# Minibinder design against a Heyndrickxia DNA alkylation repair protein

Target sequence: MLPVKIIEELIKESANNDEAIQMERYMKNHFKFFGARAPVVKGIFKKLITDYTIHPDELKEIVTHLWKKDEREYQTIAILFLNRYQKWLKEEDIGLIEYCITNKSWWDSVDSIAPNAFGYYLKAYPQHKPEIIEKWLSSNNLWLQRSILLYQLKYKKDTDVSILFDSILRLKDSKEFFSRRQLDGHYGSIQKQIHKKL

Starting minibinder: MSRSPEERLEIILDRIARLLQAIKDGGPVEELESMYEEIRSEIEEAKRINPDNDESLSWLELILEMLESIIEDLAEEES

Predicted complex (target, then binder):
Amino acid sequence: MLPVKIIEELIKESANNDEAIQMERYMKNHFKFFGARAPVVKGIFKKLITDYTIHPDELKEIVTHLWKKDEREYQTIAILFLNRYQKWLKEEDIGLIEYCITNKSWWDSVDSIAPNAFGYYLKAYPQHKPEIIEKWLSSNNLWLQRSILLYQLKYKKDTDVSILFDSILRLKDSKEFFSRRQLDGHYGSIQKQIHKKL
Amino acid sequence: MSRSPEERLEIILDRIARLLQAIKDGGPVEELESMYEEIRSEIEEAKRINPDNDESLSWLELILEMLESIIEDLAEEES
Repeated sequence: MLPVKIIEELIKESANNDEAIQMERYMKNHFKFFGARAPVVKGIFKKLITDYTIHPDELKEIVTHLWKKDEREYQTIAILFLNRYQKWLKEEDIGLIEYCITNKSWWDSVDSIAPNAFGYYLKAYPQHKPEIIEKWLSSNNLWLQRSILLYQLKYKKDTDVSILFDSILRLKDSKEFFSRRQLDGHYGSIQKQIHKKL
Repeated sequence: MSRSPEERLEIILDRIARLLQAIKDGGPVEELESMYEEIRSEIEEAKRINPDNDESLSWLELILEMLESIIEDLAEEES
């Protein structure tokens, strides 16, 4: 994809080793960084959408390609594309949303996707809402479960309080969710899972 | 320390569940606001006691923001 090559060059031009070290520590060393902080990444995104015409057929490929990259700024830009063009999401794109929530998962990515692209998707395709909510709450994946709690964040008066209530009660009874949530830093959860298998 | 982090979390979630039930039951806005303030105070106290664990409470602050928005909308409908 032509935009991805240009994205890589613009991010690399913005690299800053001192900033990268600080950003990596802030994310508990779960991700590599070039060192481009949020205002720089948003500036790159604005430049890309100003200088290039992005077509709906390109969205999934751009997001997927960026998601496979090691440095976290790639996922930050992928999320900006996903959220900016959420109206282009097709019914089958629940698979792309689920992929992004379940891969390279951390609070920065999940809390940005859930109330935006995912929240939009469930409004646009409400016929799938009961199935997706049941699947994700029963999944034992804390990021999918967290997304069910957060997808209505921006709904305001359209918020379905019954869904929120039922979801909280279901997860409140889940000892596994609460253990992992207290260790929402992710680092402790990974280490505890390794020790449990030993 | 009078309560563990786990016990504090259970209290907060219990209060959130009770507020959501009161919203579903059509409770008076003034009582919903009081229940909201209790939840907010518990989250603030939990953060004060364990400032190093602020990230573990961050999603509760997002839930609190959602609850505030719901109650604000209900308050507008009553006025």

All structures and binding effects described here came from computation rather than measurement.

## The middle of helix 3

The binder's Met66Phe replacement was predicted to hurt binding severely. Met66 had rested against target Gln152 and Leu153, and with phenylalanine the complex could not be modelled reliably. A rigid ring may not fit where a flexible chain did. The starting design remained the baseline.

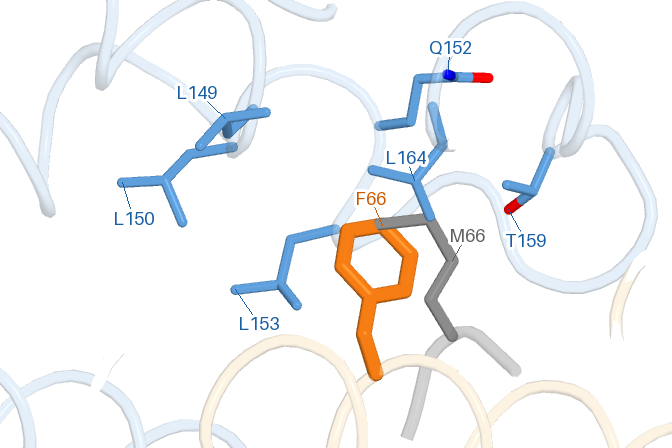
Met66Phe near target Gln152 and Leu153, with the old side chain gray, the new one orange and target residues blue. The close-ups each come from a single predicted structure, whose polar contacts are dashed; the text follows the consensus of the predictions, so the two can differ.

With Trp59Asp/Ile70Gln, the binder likely ranked far below the baseline. Trp59 had lain against target Arg146, Leu149 and Phe177, and Ile70 against target Thr159 and Val161. No dependable pose emerged for the variant. Both replacements put polar groups on largely nonpolar surfaces, so either could have been responsible.

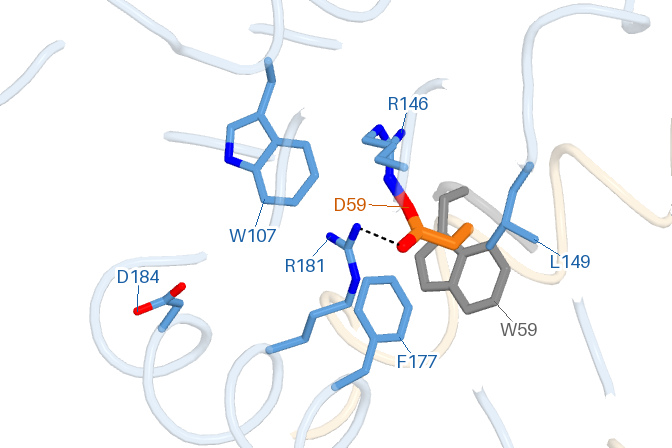
Trp59Asp beside target Arg146, Leu149 and Phe177.

## Helix 1 and its neighbors on helix 3

Introducing Glu6Tyr/Asp14Tyr greatly impaired predicted binding. Binder position 6 traded a contact with target Gln182 for one with Phe178. Asp14 had formed a salt bridge with target Lys172, whereas Tyr14 found no lasting partner. Losing that charge pair was a plausible cause, though it was not tested alone.

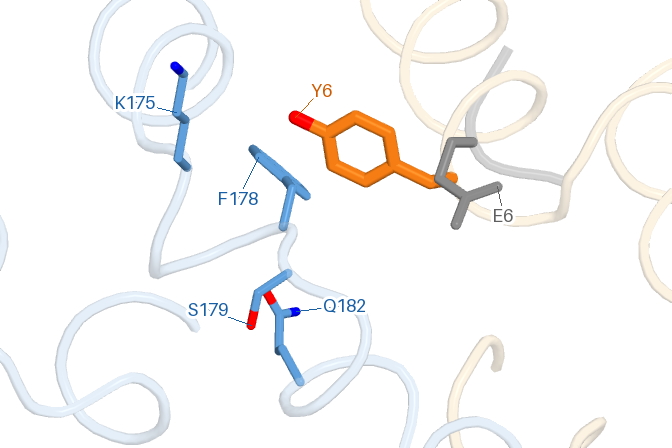
Glu6Tyr near target Phe178 and Gln182.

For the binder carrying Leu20Trp/Ser69Asp, modelled association was strongly disfavored relative to the baseline. Leu20 had nestled against target Leu164 and Phe165, while Ser69 only grazed target Lys156. The variant could not be placed with confidence. Crowding by the bulky indole seemed the likelier explanation, but the aspartate could not be excluded.

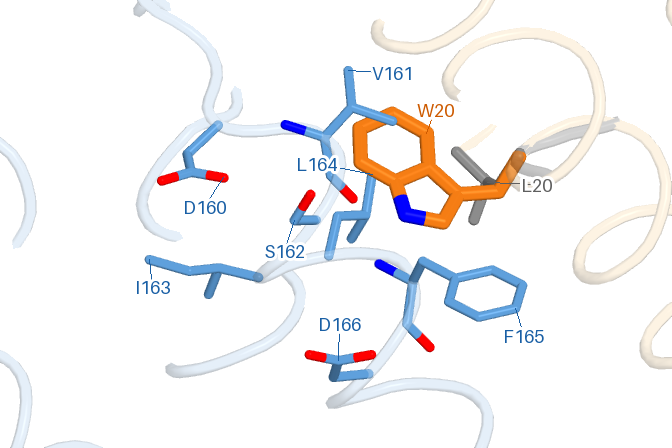
Leu20Trp near target Leu164 and Phe165, with the variant laid onto the earlier design's pose.

Versus the baseline, Leu9Asn/Glu55Asn was probably a much weaker binder. Leu9 had leaned on target Arg181, but Asn9 made no stable contact. Asn55 met Arg181 instead, where Glu55 had only brushed the target around Lys28 and Trp107. The binder shifted, bringing its Ile63 onto target Ile168 while losing the Asp14 salt bridge and the contacts of Leu20 with target Leu164 and Gln21 with target Phe165. This loosening of helix 1 may explain the decline.

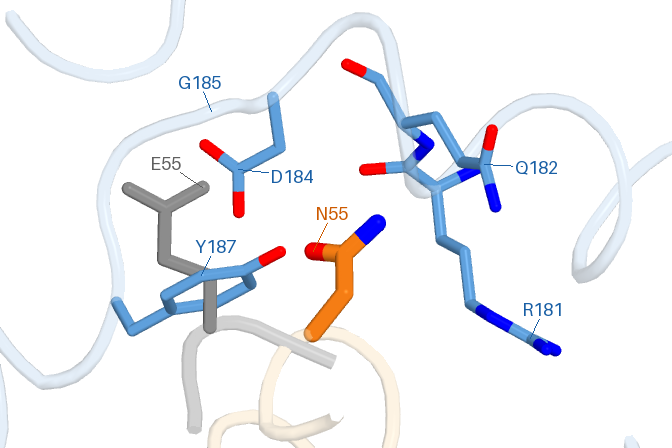
Glu55Asn near target Arg181, with the old binder laid onto the new pose.

Once Asn53Asp was introduced, the variant was expected to outperform the baseline. Neither side chain at this binder loop position held a steady contact, and the only gain was binder Glu65 meeting target Leu153. The contacts did not explain the result, although an aspartate just before a helix can stabilize its first turn. This variant became the baseline.

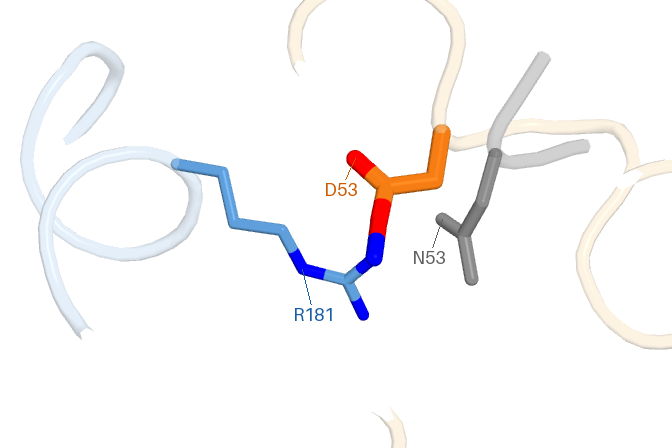
Asn53Asp with target Arg181.

The Glu55Trp replacement hurt predicted binding. In the new baseline, Glu55 formed a salt bridge with target Lys28 and lay against Trp106 and Trp107. Tryptophan moved to target Leu142, Trp143, Arg146 and Phe177, hydrogen bonding to the Phe177 backbone. The pose shifted: binder Trp59 left target Arg146 and gained Phe178, while binder Ile63 and Glu65 lost target Leu150 and Leu153, respectively. The new packing apparently did not repay the lost charge pair and displaced helix, so Glu55 stayed.

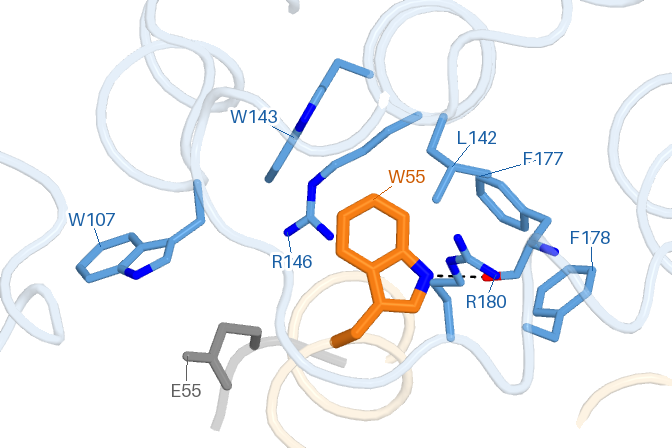
Glu55Trp among target Leu142, Trp143, Arg146 and Phe177.

## Helix 1 along target Phe165 and Phe178

With Gln21Trp, the binder likely fell far below the baseline. Both side chains touched target Phe165, but neighboring binder Lys24 lost its hold on target Val161, Ser162 and Phe165. The large indole may have pushed that end of the helix away.

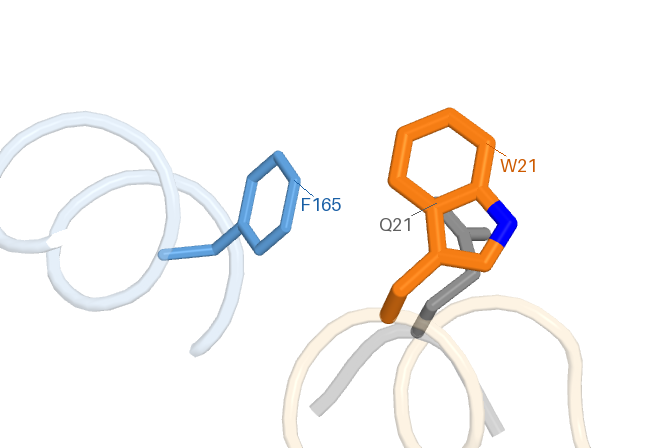
Gln21Trp against target Phe165.

In this binder, Glu10Gln/Lys24Leu improved predicted binding. Gln10 kept the contact with target Phe178 and added a hydrogen bond to the Lys172 backbone. Leu24 covered target Val161, Ser162 and Phe165 as lysine had, probably suiting that largely nonpolar patch better without a charge. Binder Asp54 also gained a hydrogen bond to target Tyr26 and packing with Tyr26 and Trp107, while binder Leu20 left target Val161 and Ser58 lost its hydrogen bond to target Arg146. Both replacements entered the baseline, their contributions unresolved.

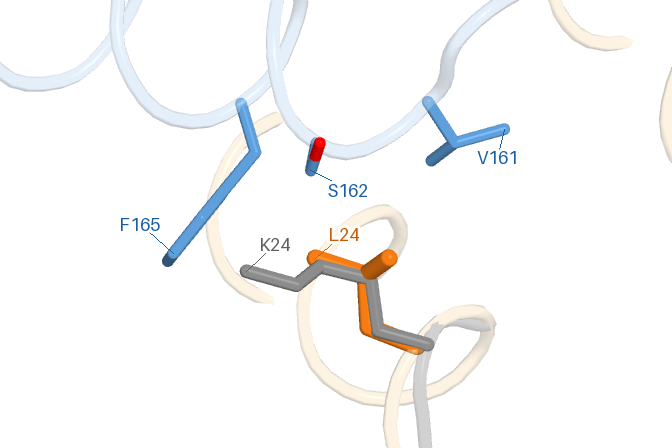
Lys24Leu against target Val161, Ser162 and Phe165.

For the binder carrying Glu6Asp, computed association was on par with the baseline. Glu6 had no persistent partner in this baseline, and the shorter aspartate merely skimmed target Phe178, Arg181 and Gln182. Shortening a peripheral acid seemed to matter little, and Glu6 was retained.

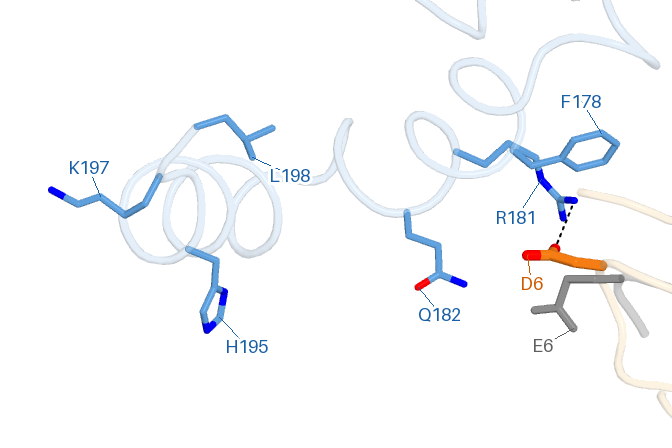
Glu6Asp near target Phe178, Arg181 and Gln182.

## The two helices around target Leu149 and Phe177

Versus the baseline, Leu13Phe/Trp59Leu was probably the stronger binder. Leu13 had touched target Lys172 and Phe178, and phenylalanine extended that reach to Leu149, Ile168 and Phe177. Leu59 kept tryptophan's contacts with target Arg146, Leu150 and Phe177 but gave up Leu149. The pair may have been complementary, with a smaller residue on helix 3 making room for a ring from helix 1. Binder Gln10 lost its hydrogen bond, and binder Ile23 and Leu62 lost target Val161 and Leu153, respectively. The pair was carried forward as the baseline.

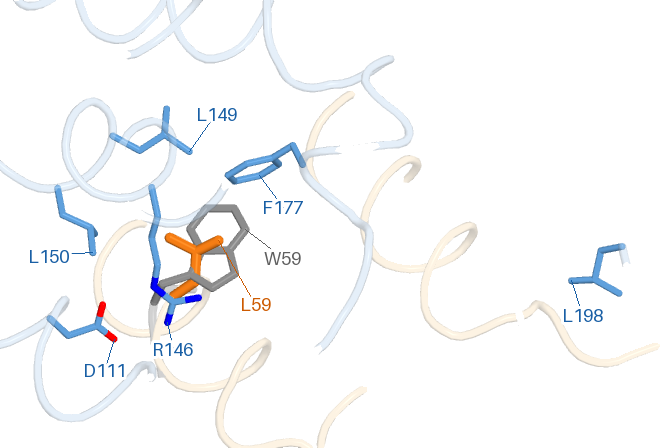
Trp59Leu beside target Arg146, Leu150 and Phe177.

With Ser58Tyr/Asp73Asn in place, the variant was expected to match the baseline. Ser58 had hydrogen bonded to target Asp111, and tyrosine bonded to Tyr26 instead, both resting on Trp107. Binder position 73 stayed at the fringe of target Lys156 and Lys157. Binder Leu62 regained target Leu153, and binder Glu76 formed a salt bridge with Lys157. These exchanges brought no apparent net benefit, and neither replacement was kept.

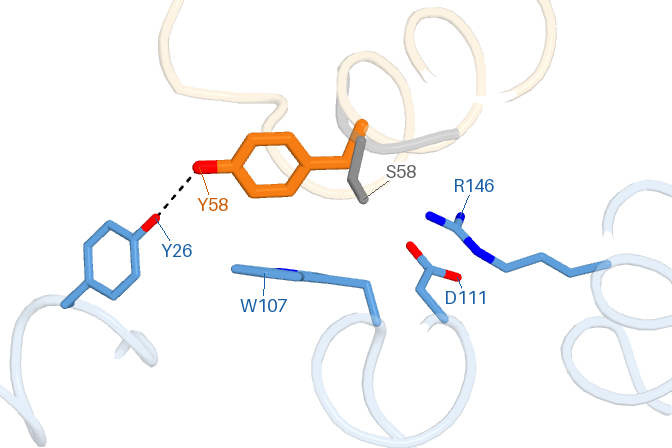
Ser58Tyr among target Tyr26, Trp107 and Asp111.

The Ser58Tyr/Leu62Glu combination was neutral for predicted binding. Tyr58 again bonded to target Tyr26. Glu62 retained leucine's contacts with target Asp111 and Leu150 and added Leu153, but brought a negative charge close to Asp111. Binder Leu59 gained target Leu149, while binder Asp54 lost its packing on Tyr26. Added packing may have offset the repulsion, and the baseline stood.

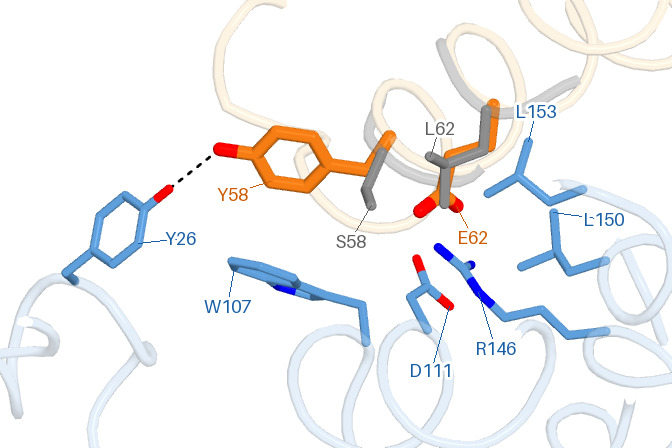
Ser58Tyr/Leu62Glu near target Tyr26, Trp107, Asp111, Leu150 and Leu153.

## The edges and core of the interface

With Gln21Arg/Asp73Asn, the binder likely ranked alongside the baseline, which was retained. Arg21 lay on target Phe165 as glutamine had, and Asn73 settled against target Lys157, which aspartate had only grazed. Both variants containing Asn73 were thus neutral, suggesting that this edge did not need a negative charge.

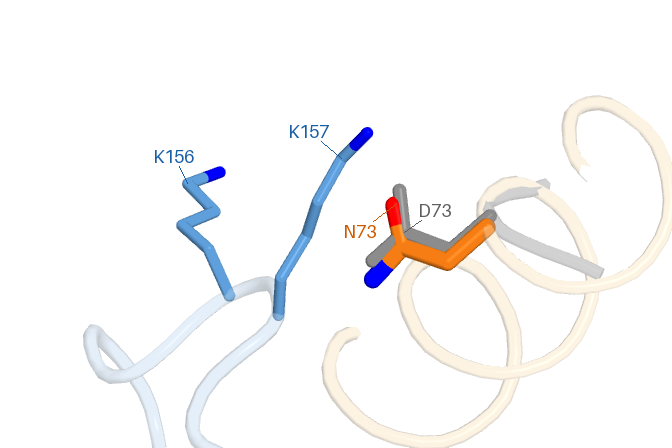
Asp73Asn beside target Lys156 and Lys157.

Introducing Phe13His/Leu59Val sharply impaired modelled binding. His13 hydrogen bonded to the backbone of target Ile168 and still touched Lys172 and Phe178, but lost Leu149 and Phe177. Val59 kept leucine's partners and added Leu149. Binder Ile23, Ser58 and Leu62 recovered earlier contacts, while binder Asp52 lost a backbone hydrogen bond to target Lys28 and Asp54 lost its packing on target Tyr26 and Trp107. A polar ring probably suited this hydrophobic site poorly, although valine's low helix propensity could also have contributed. The pair was discarded.

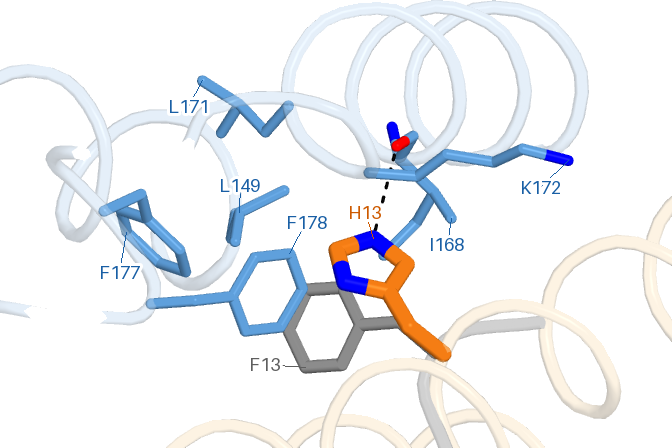
Phe13His among target Leu149, Ile168, Lys172, Phe177 and Phe178.

For the binder carrying Leu9Met/Gln21Phe, predicted association was about level with the baseline. Met9 preserved the contact with target Phe178, Phe21 preserved that with target Phe165, and binder Gln10 recovered its hydrogen bond to the Lys172 backbone. Position 21 therefore seemed to accept a ring smaller than tryptophan's, though Leu24, absent from the tryptophan variant, may also have mattered. Neither replacement was adopted.

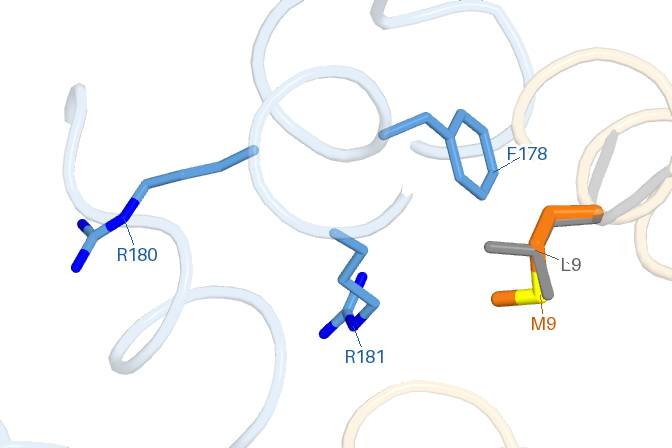
Leu9Met near target Phe178 and Arg181.

## The assembled interface

The best design combined Glu10Gln, Leu13Phe, Lys24Leu, Asn53Asp and Trp59Leu. It had a confidently modelled interface and was predicted to bind far better than the starting design.

Final sequence: MSRSPEERLQIIFDRIARLLQAILDGGPVEELESMYEEIRSEIEEAKRINPDDDESLSLLELILEMLESIIEDLAEEES

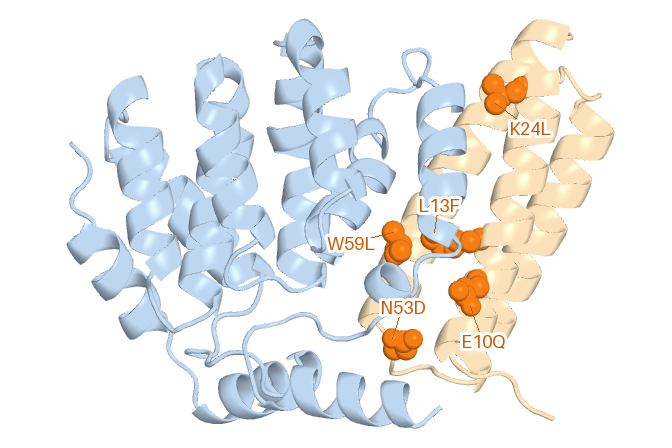
The whole final complex, with the target pale blue, the binder pale orange and side chains that differ from the start as orange spheres.

## What this target wants from a binder

The predictions favored a hydrophobic core shared between helices 1 and 3. Binder Phe13 spanned target Leu149, Ile168, Phe177 and Phe178, paired with Leu59 against target Arg146, Leu150 and Phe177. Binder Leu20 and Leu24 covered the target's Val161 to Phe165 stretch. Flexible Met66 suited target Gln152 and Leu153, with binder Ile70 on target Thr159 and Val161.

Around that core, the favored design kept binder Asp14 paired with target Lys172, Asp54 bonded to target Tyr26, and Glu55 against target Trp106, Trp107 and Trp143. It also carried Gln10 beside target Phe178 and Asp53 in the loop. Binder positions 6, 58, 62 and 73 tolerated some replacements without predicted gain, as did methionine at 9 and arginine or phenylalanine at 21.

The predictions argued most directly against phenylalanine at binder position 66 and tryptophan at 21 or 55. Evidence from paired replacements also cautioned against polar residues at 9, 13, 59 or 70, tryptophan at 20, and giving up the acid at 14 or 55. Extra bulk was favored only where there appeared to be room for it without displacing either helix.